# Reshaping a nanobody against bacterial ribosomal protein uL18

The target, large ribosomal subunit protein uL18: MVSKKSRTQVREKKHKRMRNHLAGTAERPRLAVFRSNQHMYAQIIDDTVGHTLVSASTLNKDVKAELEFTNNVDAAAKLGTVIAKKALDKNIKEVVFDRGGFIYQGKVKALAEAAREAGLEF

The starting binder, a nanobody: QLQLVETGGGLVKPGGSLRLSCVVSGFSISDYLMAWVRQAPGKELEWVSDIDPEKGKIYYADSVKGRFTISTDNAKNTLYLQMSSLKPEDTAVYYCARMGSEDGPGDIYWGQGTQVTVSS

Backbone model:
């Protein structure tokens, strides 16, 4: 039996300002996106228990191996497909999309559209 | 238990300098891409800088390039942000974050933040 600490995600109280006022539930968890100059990150979060259910990023070697660049529209679309397929494999069909304060254009839009095309509803 | 604790914020005049520290426990910072992210009052999150420990690659947002320096001390499991030539526009809460690794999940873990205020 592993220790409680090693199996339990520490539920730090999330800073309210870090979550852009959207809250996900077990039935409709929150798809959150974040981007840096070089990478994009996506998580699907059940905010009622403070746990990430699935995640993916352009840092992951399997995602990165299929990309020429990790920071363009094609990378964002690939990430959207990847996160959606991971979600569906865990029977997560519906999400609340949290664009993370980014404008719904370019890379953020490409991620969202690819996730929808892969079957995620939002 | 994962914990990221930022310190070193404060009030500073324009042109001044501050050094932020992020002491990490529960994982080794040498295994993950570590970042500084800030949020000005009423604004969106803004990525500031990150460091990839395996390649030593460092990137900065254009708004801070040449003024900020990210670094790590792996023996102390601590991430730093040396800020100089500070401007009022740099006023924000600064968060330390673990962004992920090549083999790990894409989970982002955040500290509680430290306030930096640049004002006359």
């Amino acid at each position: 039996m592993v220790s409680k600490k090693s199996r339990t995600q520490v539920r730090e109280k999330k800073h309210k300002r870090m979550r852009n006022h959207l809250a996900g539930t077990a039935e409709r968890p929150r798809l959150a996106v974040f981007r840096s100059n070089q990478h994009m990150y996506a998580q699907i979060i059940d905010d009622t228990v403070g746990h990430t259910l699935v995640s993916a990023s352009t840092l992951n070697k399997d995602v990165k191996a299929e990309l020429e660049f990790t920071n363009n529209v094609d990378a964002a679309a690939k990430l959207g497909t990847v996160i959606a397929k991971k979600a569906l494999d865990k029977n997560i069909k519906e999400v609340v999309f949290d664009r993370g304060g980014f404008i719904y254009q370019g890379k953020v839009k490409a991620l969202a559209e690819a996730a929808r095309e892969a079957g995620l509803e939002f | 238990q994962l914990q990221l604790v930022e310190t070193g914020g404060g009030l500073v005049k324009p042109g001044g300098s501050l050094r932020l520290s992020c002491v990490v426990s529960g994982f080794s910072i040498s295994d993950y891409l570590m970042a500084w992210v800030r949020q000005a009052p009423g604004k969106e999150l803004e990525w500031v800088s990150d460091i990839d420990p395996e390649k030593g690659k460092i990137y900065y947002a254009d708004s801070v390039k040449g003024r900020f320096t990210i670094s790590t001390d792996n023996a102390k499991n601590t991430l730093y942000l040396q800020m100089s030539s500070l401007k009022p526009e740099d006023t924000a809460v600064y968060y330390c974050a673990r962004m992920g690794s090549e083999d790990g999940p894409g989970d982002i873990y955040w500290g509680q933040g430290t306030q930096v205020t640049v004002s006359s």

The site combined a strand surface, including target F34, Y41 and S55, with loops carrying S36 to H39, L59 and N60. Target lysines K61 and K64 lay on an adjoining helix. The nanobody met this site largely through its framework and its third binding loop, CDR3.

Numbering runs sequentially along each chain and follows no antibody scheme. Every structure and binding effect described here was computed, not measured.

## Round 1: S101→N/P105→D

With S101→N/P105→D included, the binder was predicted to outbind the starting design, and it became the template, the design on which further swaps were made. In CDR3, S101 had only brushed target L59 and N60, whereas N101 formed a backbone hydrogen bond with N60. D105 lay near target K86, a plausible charge match, though contact was faint. The pose shifted and shed some other contacts, and neither swap could be credited alone.

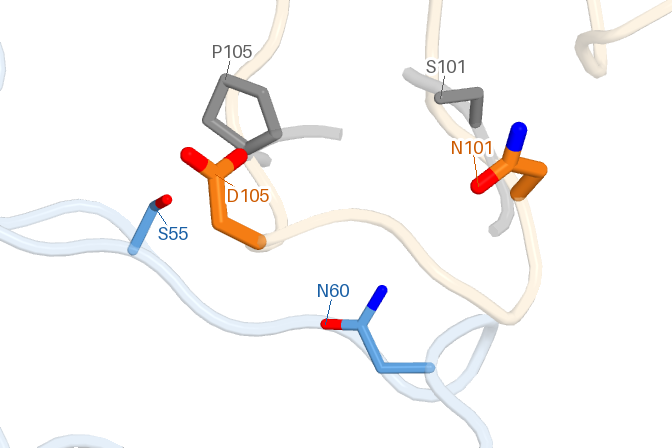
P105→D and S101→N, with old side chains gray, new ones orange, and target S55 and N60 blue. The close-ups each come from a single predicted structure, whose polar contacts are dashed; the text goes by what most predictions agree on, which may be fewer bonds.

## Round 2: Y59→S/N101→H

Carrying Y59→S/N101→H, the modelled complex appeared far less stable than the template's. H101 kept the backbone hydrogen bond to target N60. In CDR2, however, Y59 had rested against target Q38, which the short serine hardly reached. That lost packing may have contributed.

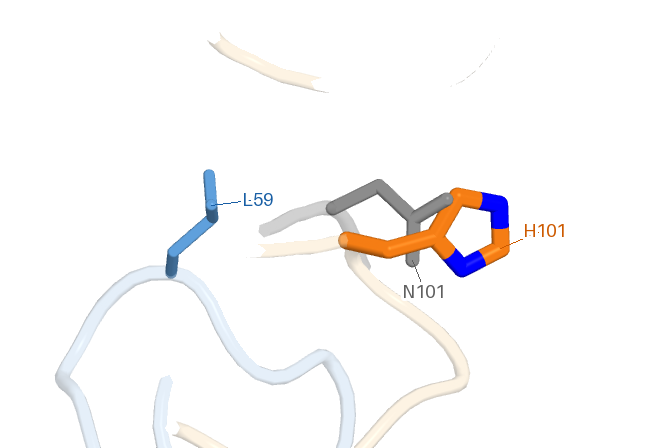
N101→H beside target L59.

## Round 3: Y59→Q/N101→L/E102→V/I108→W

Predicted binding by the Y59→Q/N101→L/E102→V/I108→W variant trailed the template's by a wide margin. No reliable pose emerged, leaving only the old contacts as clues. Valine could not replace the salt bridge from binder E102 to target K64, and tryptophan may have been too bulky where I108 had fitted against target Y41 and Q43.

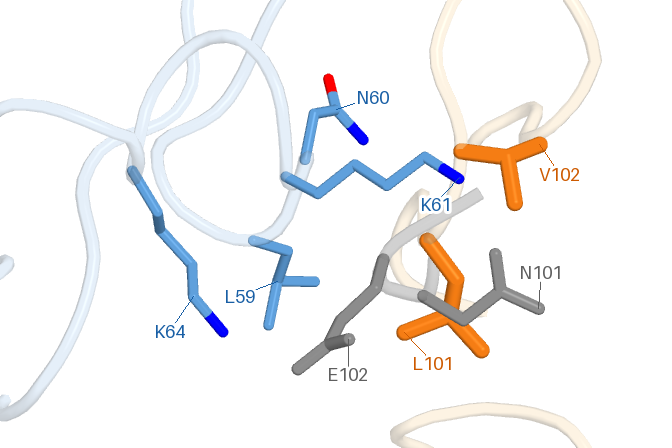
E102→V and N101→L overlaid on the template's pose, with target L59, N60, K61 and K64.

## Round 4: Y59→H/D107→P

In simulations, the Y59→H/D107→P variant was predicted to bind much less favorably than the template. Its placement was uncertain. Binder D107 had made backbone and side-chain hydrogen bonds with target S55. Proline lacks both a backbone NH and a polar side chain, a possible liability alongside the altered ring next to target Q38.

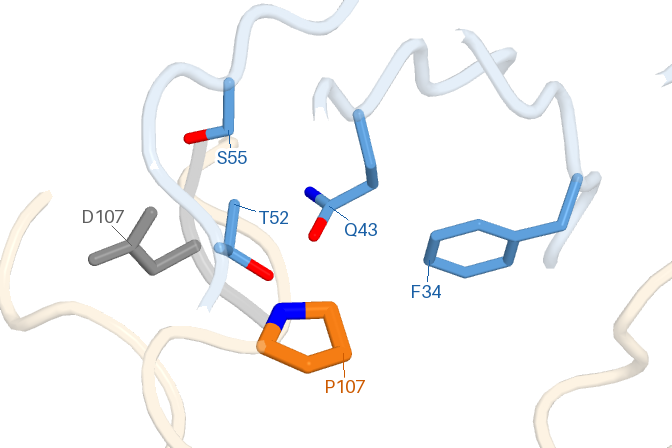
D107→P with target F34, Q43, T52 and S55.

## Round 5: Y59→G/M99→F/G100→I/G106→H

With Y59→G/M99→F/G100→I/G106→H, the binder was expected to fall far short of the template. Its new contacts could not be established. Binder M99 had lain against target F34 and Y41, and the G106 backbone had bonded to target S55. Three bulkier residues may have crowded CDR3, while glycine at 59 removed the side chain facing target Q38.

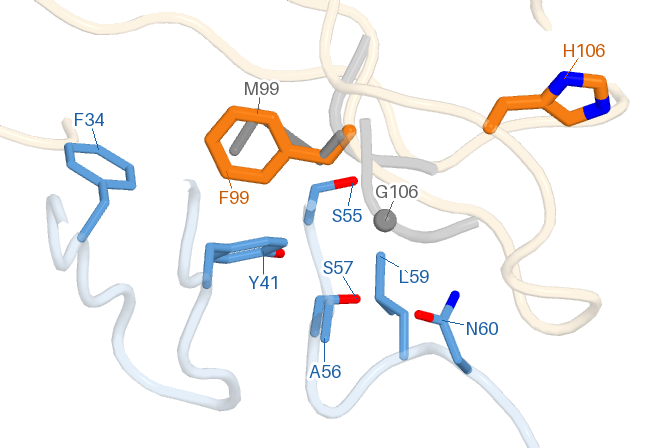
G106→H and M99→F overlaid on the template's pose, near target F34, Y41 and S55.

## Round 6: Y59→W/G100→S

The computed complex carrying Y59→W/G100→S looked much less stable than the template's, and its geometry was unresolved. Tryptophan might not have fitted tyrosine's place against target Q38. Binder G100 had only grazed target L59, so any cost of serine there may have involved loop shape.

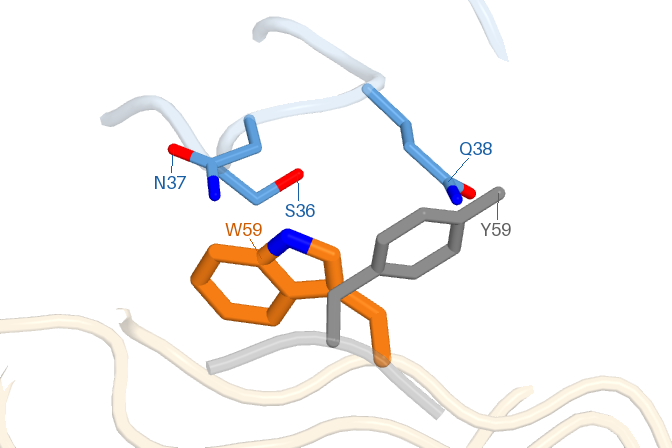
Y59→W beside target S36, N37 and Q38.

## Round 7: Y32→A/P53→V/N101→S/I108→L

Modelled binding by the Y32→A/P53→V/N101→S/I108→L variant lagged far behind the template's. Binder Y32 and P53 had made no lasting target contact, while N101 had bonded to target N60 and I108 had met target Y41 and Q43. Leucine branches differently from isoleucine and might have packed less well, but without a dependable pose the cause stayed open.

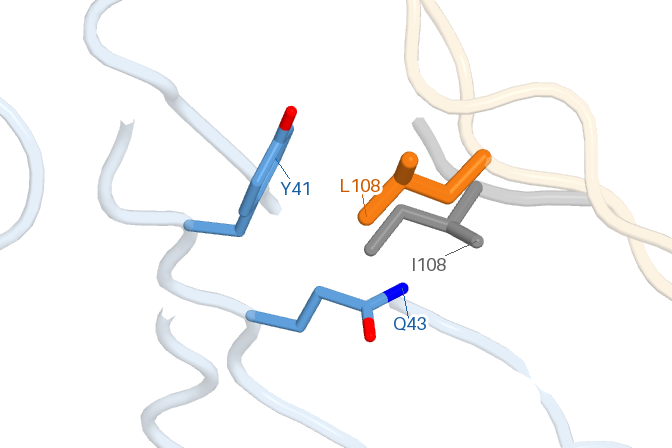
I108→L overlaid on the template's pose, with target Y41 and Q43.

## Round 8: E102→A/G104→N/D105→F/G106→H

The E102→A/G104→N/D105→F/G106→H variant was computed to bind far less favorably than the template. It could not be positioned with confidence. Alanine removed the charge paired with target K64. Binder G104 and G106 had made backbone hydrogen bonds to target N60 and S55, and larger residues across this stretch may have prevented that close approach.

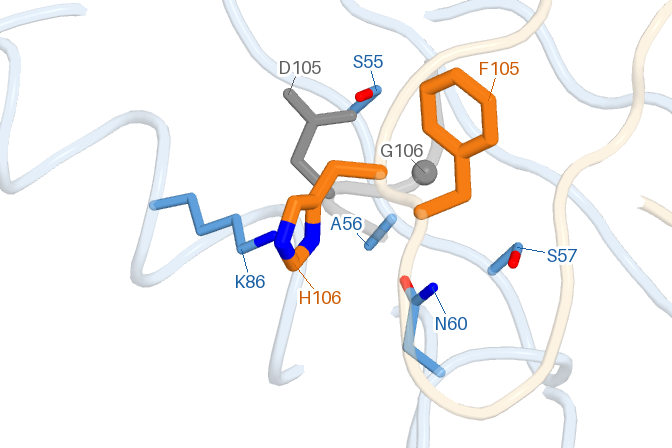
G106→H and D105→F overlaid on the template's pose, near target S55, N60 and K86.

## Round 9: L33→Y/D50→R/G104→H/D105→S

With L33→Y/D50→R/G104→H/D105→S included, the binder was predicted to underperform the template badly. No trustworthy arrangement was found. Binder L33, in CDR1, had leaned on target L59, and D50, in CDR2, had skimmed target S36. The long, oppositely charged arginine or the loss of flexible G104 could have disturbed the fit.

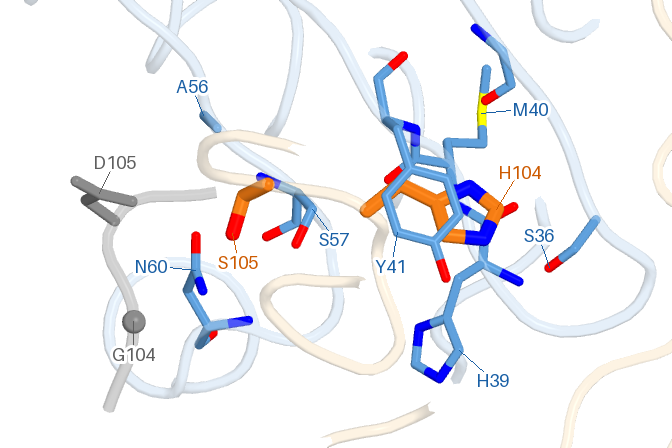
D105→S and G104→H overlaid on the template's pose, with target Y41, A56, S57 and N60.

## Round 10: S28→T/D52→Y

Carrying S28→T/D52→Y, the predicted complex appeared less stable than the template's. Binder position 28 stayed out of steady contact, while Y52 gave CDR2 new hydrophobic packing against target L59. The pose shifted, however. Binder W47 left target F34, and binder Y60 and G104 lost their backbone hydrogen bonds to target N37 and N60. These losses seemingly outweighed the packing gained here and elsewhere.

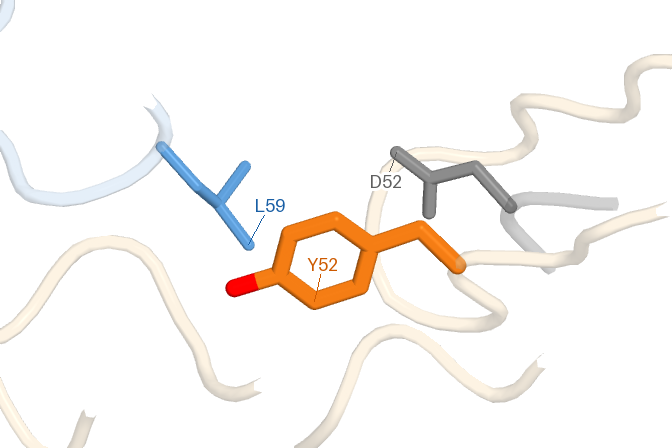
D52→Y beside target L59.

## Round 11: L33→Y/G106→S

Computed binding by the L33→Y/G106→S variant surpassed the template's, and both swaps were carried forward. Y33 lay against target L59, as leucine had. Where G106 had offered a backbone hydrogen bond to target S55, serine nestled against S55 and A56, bonding to both backbones and to the S55 side chain.

A small hydroxyl-bearing residue plausibly suited this close approach to the strand, although the swap was not tested alone. As the pose shifted, binder W110 gained packing with target M18, and binder G104 lost its bond to target N60.

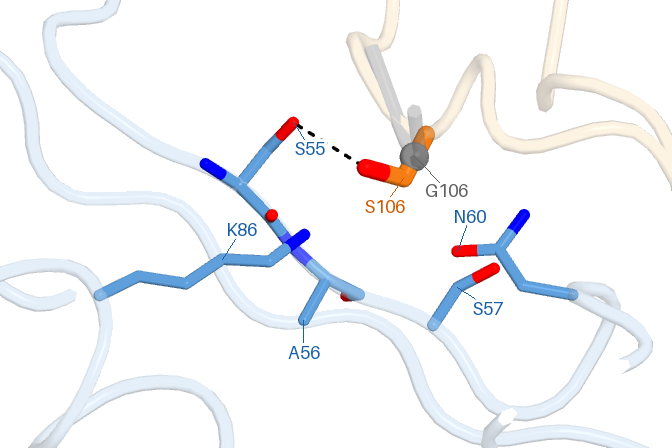
G106→S with target S55, A56, S57, N60 and K86.

## Round 12: Y59→F/M99→Q

In simulations, the Y59→F/M99→Q variant was predicted to bind far less favorably than the new template. F59 still met target Q38, and Q99 still met target F34 and Y41, but the pose moved and backbone hydrogen bonds to target N37 and S55 disappeared. A polar amide may have suited the aromatic patch less well than methionine, or the missing tyrosine hydroxyl may have mattered.

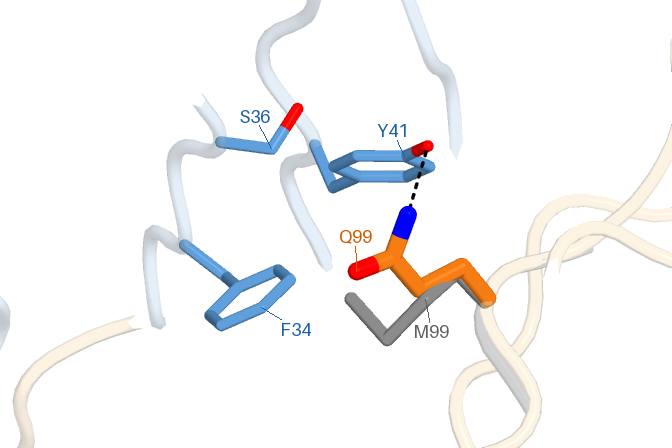
M99→Q with target F34, S36 and Y41, the old binder overlaid on the new pose.

## Round 13: Y33→A/D107→Y

With Y33→A/D107→Y, the nanobody was expected to bind much more weakly than the template. Its orientation remained doubtful. Alanine offered little surface to cover target L59, and bulky tyrosine probably could not reproduce the short aspartate's hydrogen bonding with target S55.

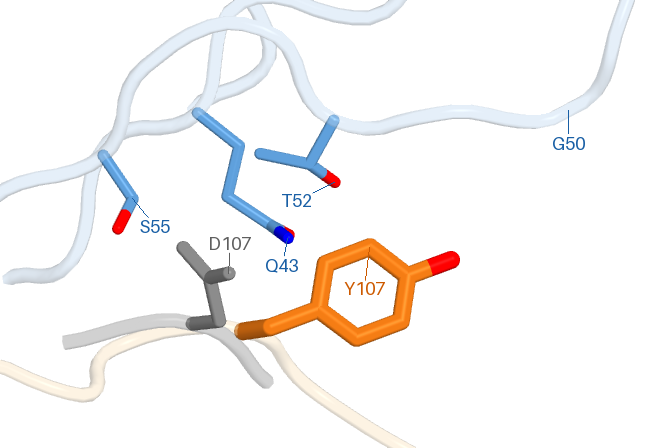
D107→Y with target Q43, G50, T52 and S55.

## Round 14: Y59→L/N101→V/G104→L/S106→Y

Carrying Y59→L/N101→V/G104→L/S106→Y, the modelled complex appeared far less stable than the template's and gave no clear pose. Binder S106 had sat snugly against target S55 and A56, where tyrosine may have lacked room. The swaps also put nonpolar side chains where the binder had faced polar target Q38 and N60.

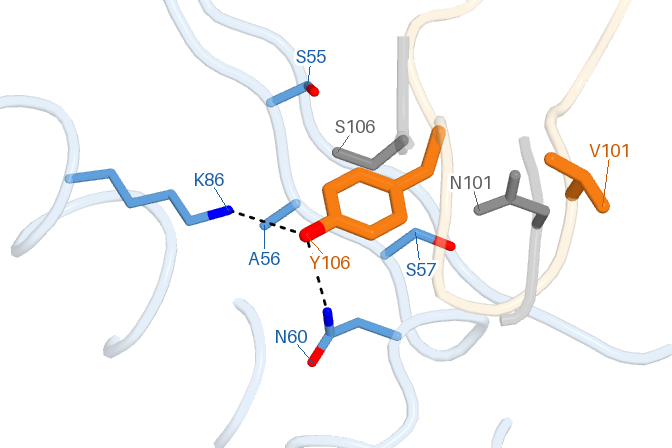
S106→Y and N101→V with target S55, A56 and N60.

## Round 15: N101→V/D103→R

Predicted binding by the N101→V/D103→R variant fell far below the template's. Binder N101 had hydrogen-bonded with target N60, and D103 had formed a salt bridge with target K61. Arginine may have turned that attraction into repulsion, though the variant's structure was too uncertain to confirm it.

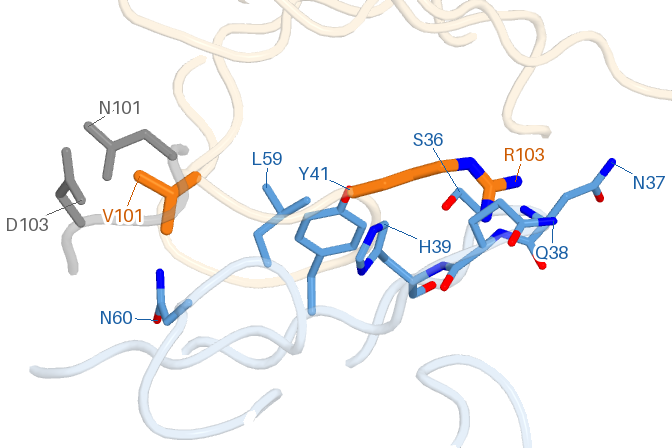
N101→V and D103→R overlaid on the template's pose, with target Q38, Y41, L59 and N60.

## Round 16: S28→T/Y33→L/D52→E/K57→E

In simulations, the S28→T/Y33→L/D52→E/K57→E variant was predicted to bind more favorably than the template, and all four swaps were kept. The restored L33 still covered target L59, E52 just reached target Q38 and H39, and T28 and E57 made no persistent contact.

Binder D107 gained packing with target T52, while binder Y95 left target M18, and hydrogen bonds to target N60 and the S55 backbone were lost. These contacts did not explain the gain. A more negative CDR2 may have complemented this basic target.

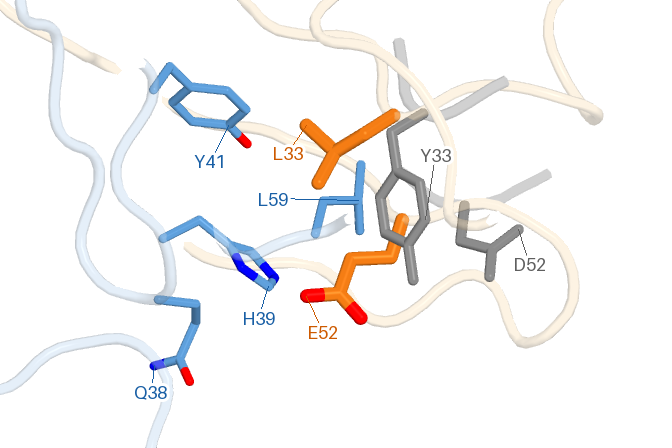
Y33→L and D52→E with target Q38, H39, Y41 and L59.

## The final design and what uL18 wants

The round 16 design was the best overall, predicted to bind far better than the start. Its net changes were S28→T/D52→E/K57→E/S101→N/P105→D/G106→S.

Final sequence: QLQLVETGGGLVKPGGSLRLSCVVSGFTISDYLMAWVRQAPGKELEWVSDIEPEKGEIYYADSVKGRFTISTDNAKNTLYLQMSSLKPEDTAVYYCARMGNEDGDSDIYWGQGTQVTVSS

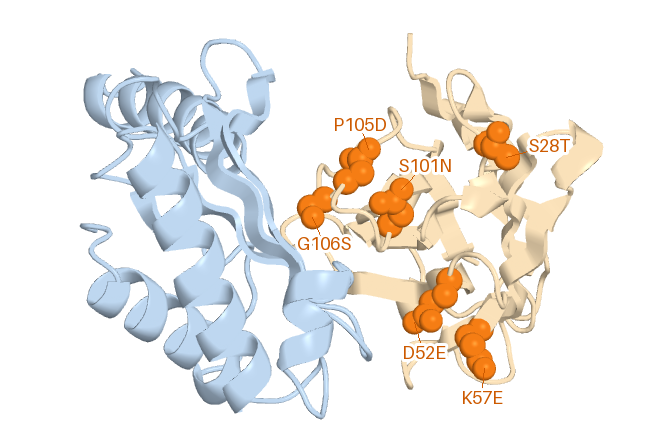
The final complex, with the target pale blue, the binder pale orange and side chains that differ from the start as orange spheres.

The predictions favor hydrophobic cover for target F34 and Y41, supplied by binder V37, W47, M99 and I108, and leucine or tyrosine at binder 33 against target L59. Around that patch they favor polar complements: acidic E102 and D103 for target K64 and K61, and small S106 with hydrogen-bonding D107 along the target strand at S55. Tyrosine is the safest choice at binder 59, facing target Q38, although every replacement came with other swaps.

The predictions argue against bulky residues at binder 104 to 107, against removing CDR3's negative charges, and against extra packing that displaces existing hydrogen bonds. Because swaps always came in groups, each of these preferences remains an inference.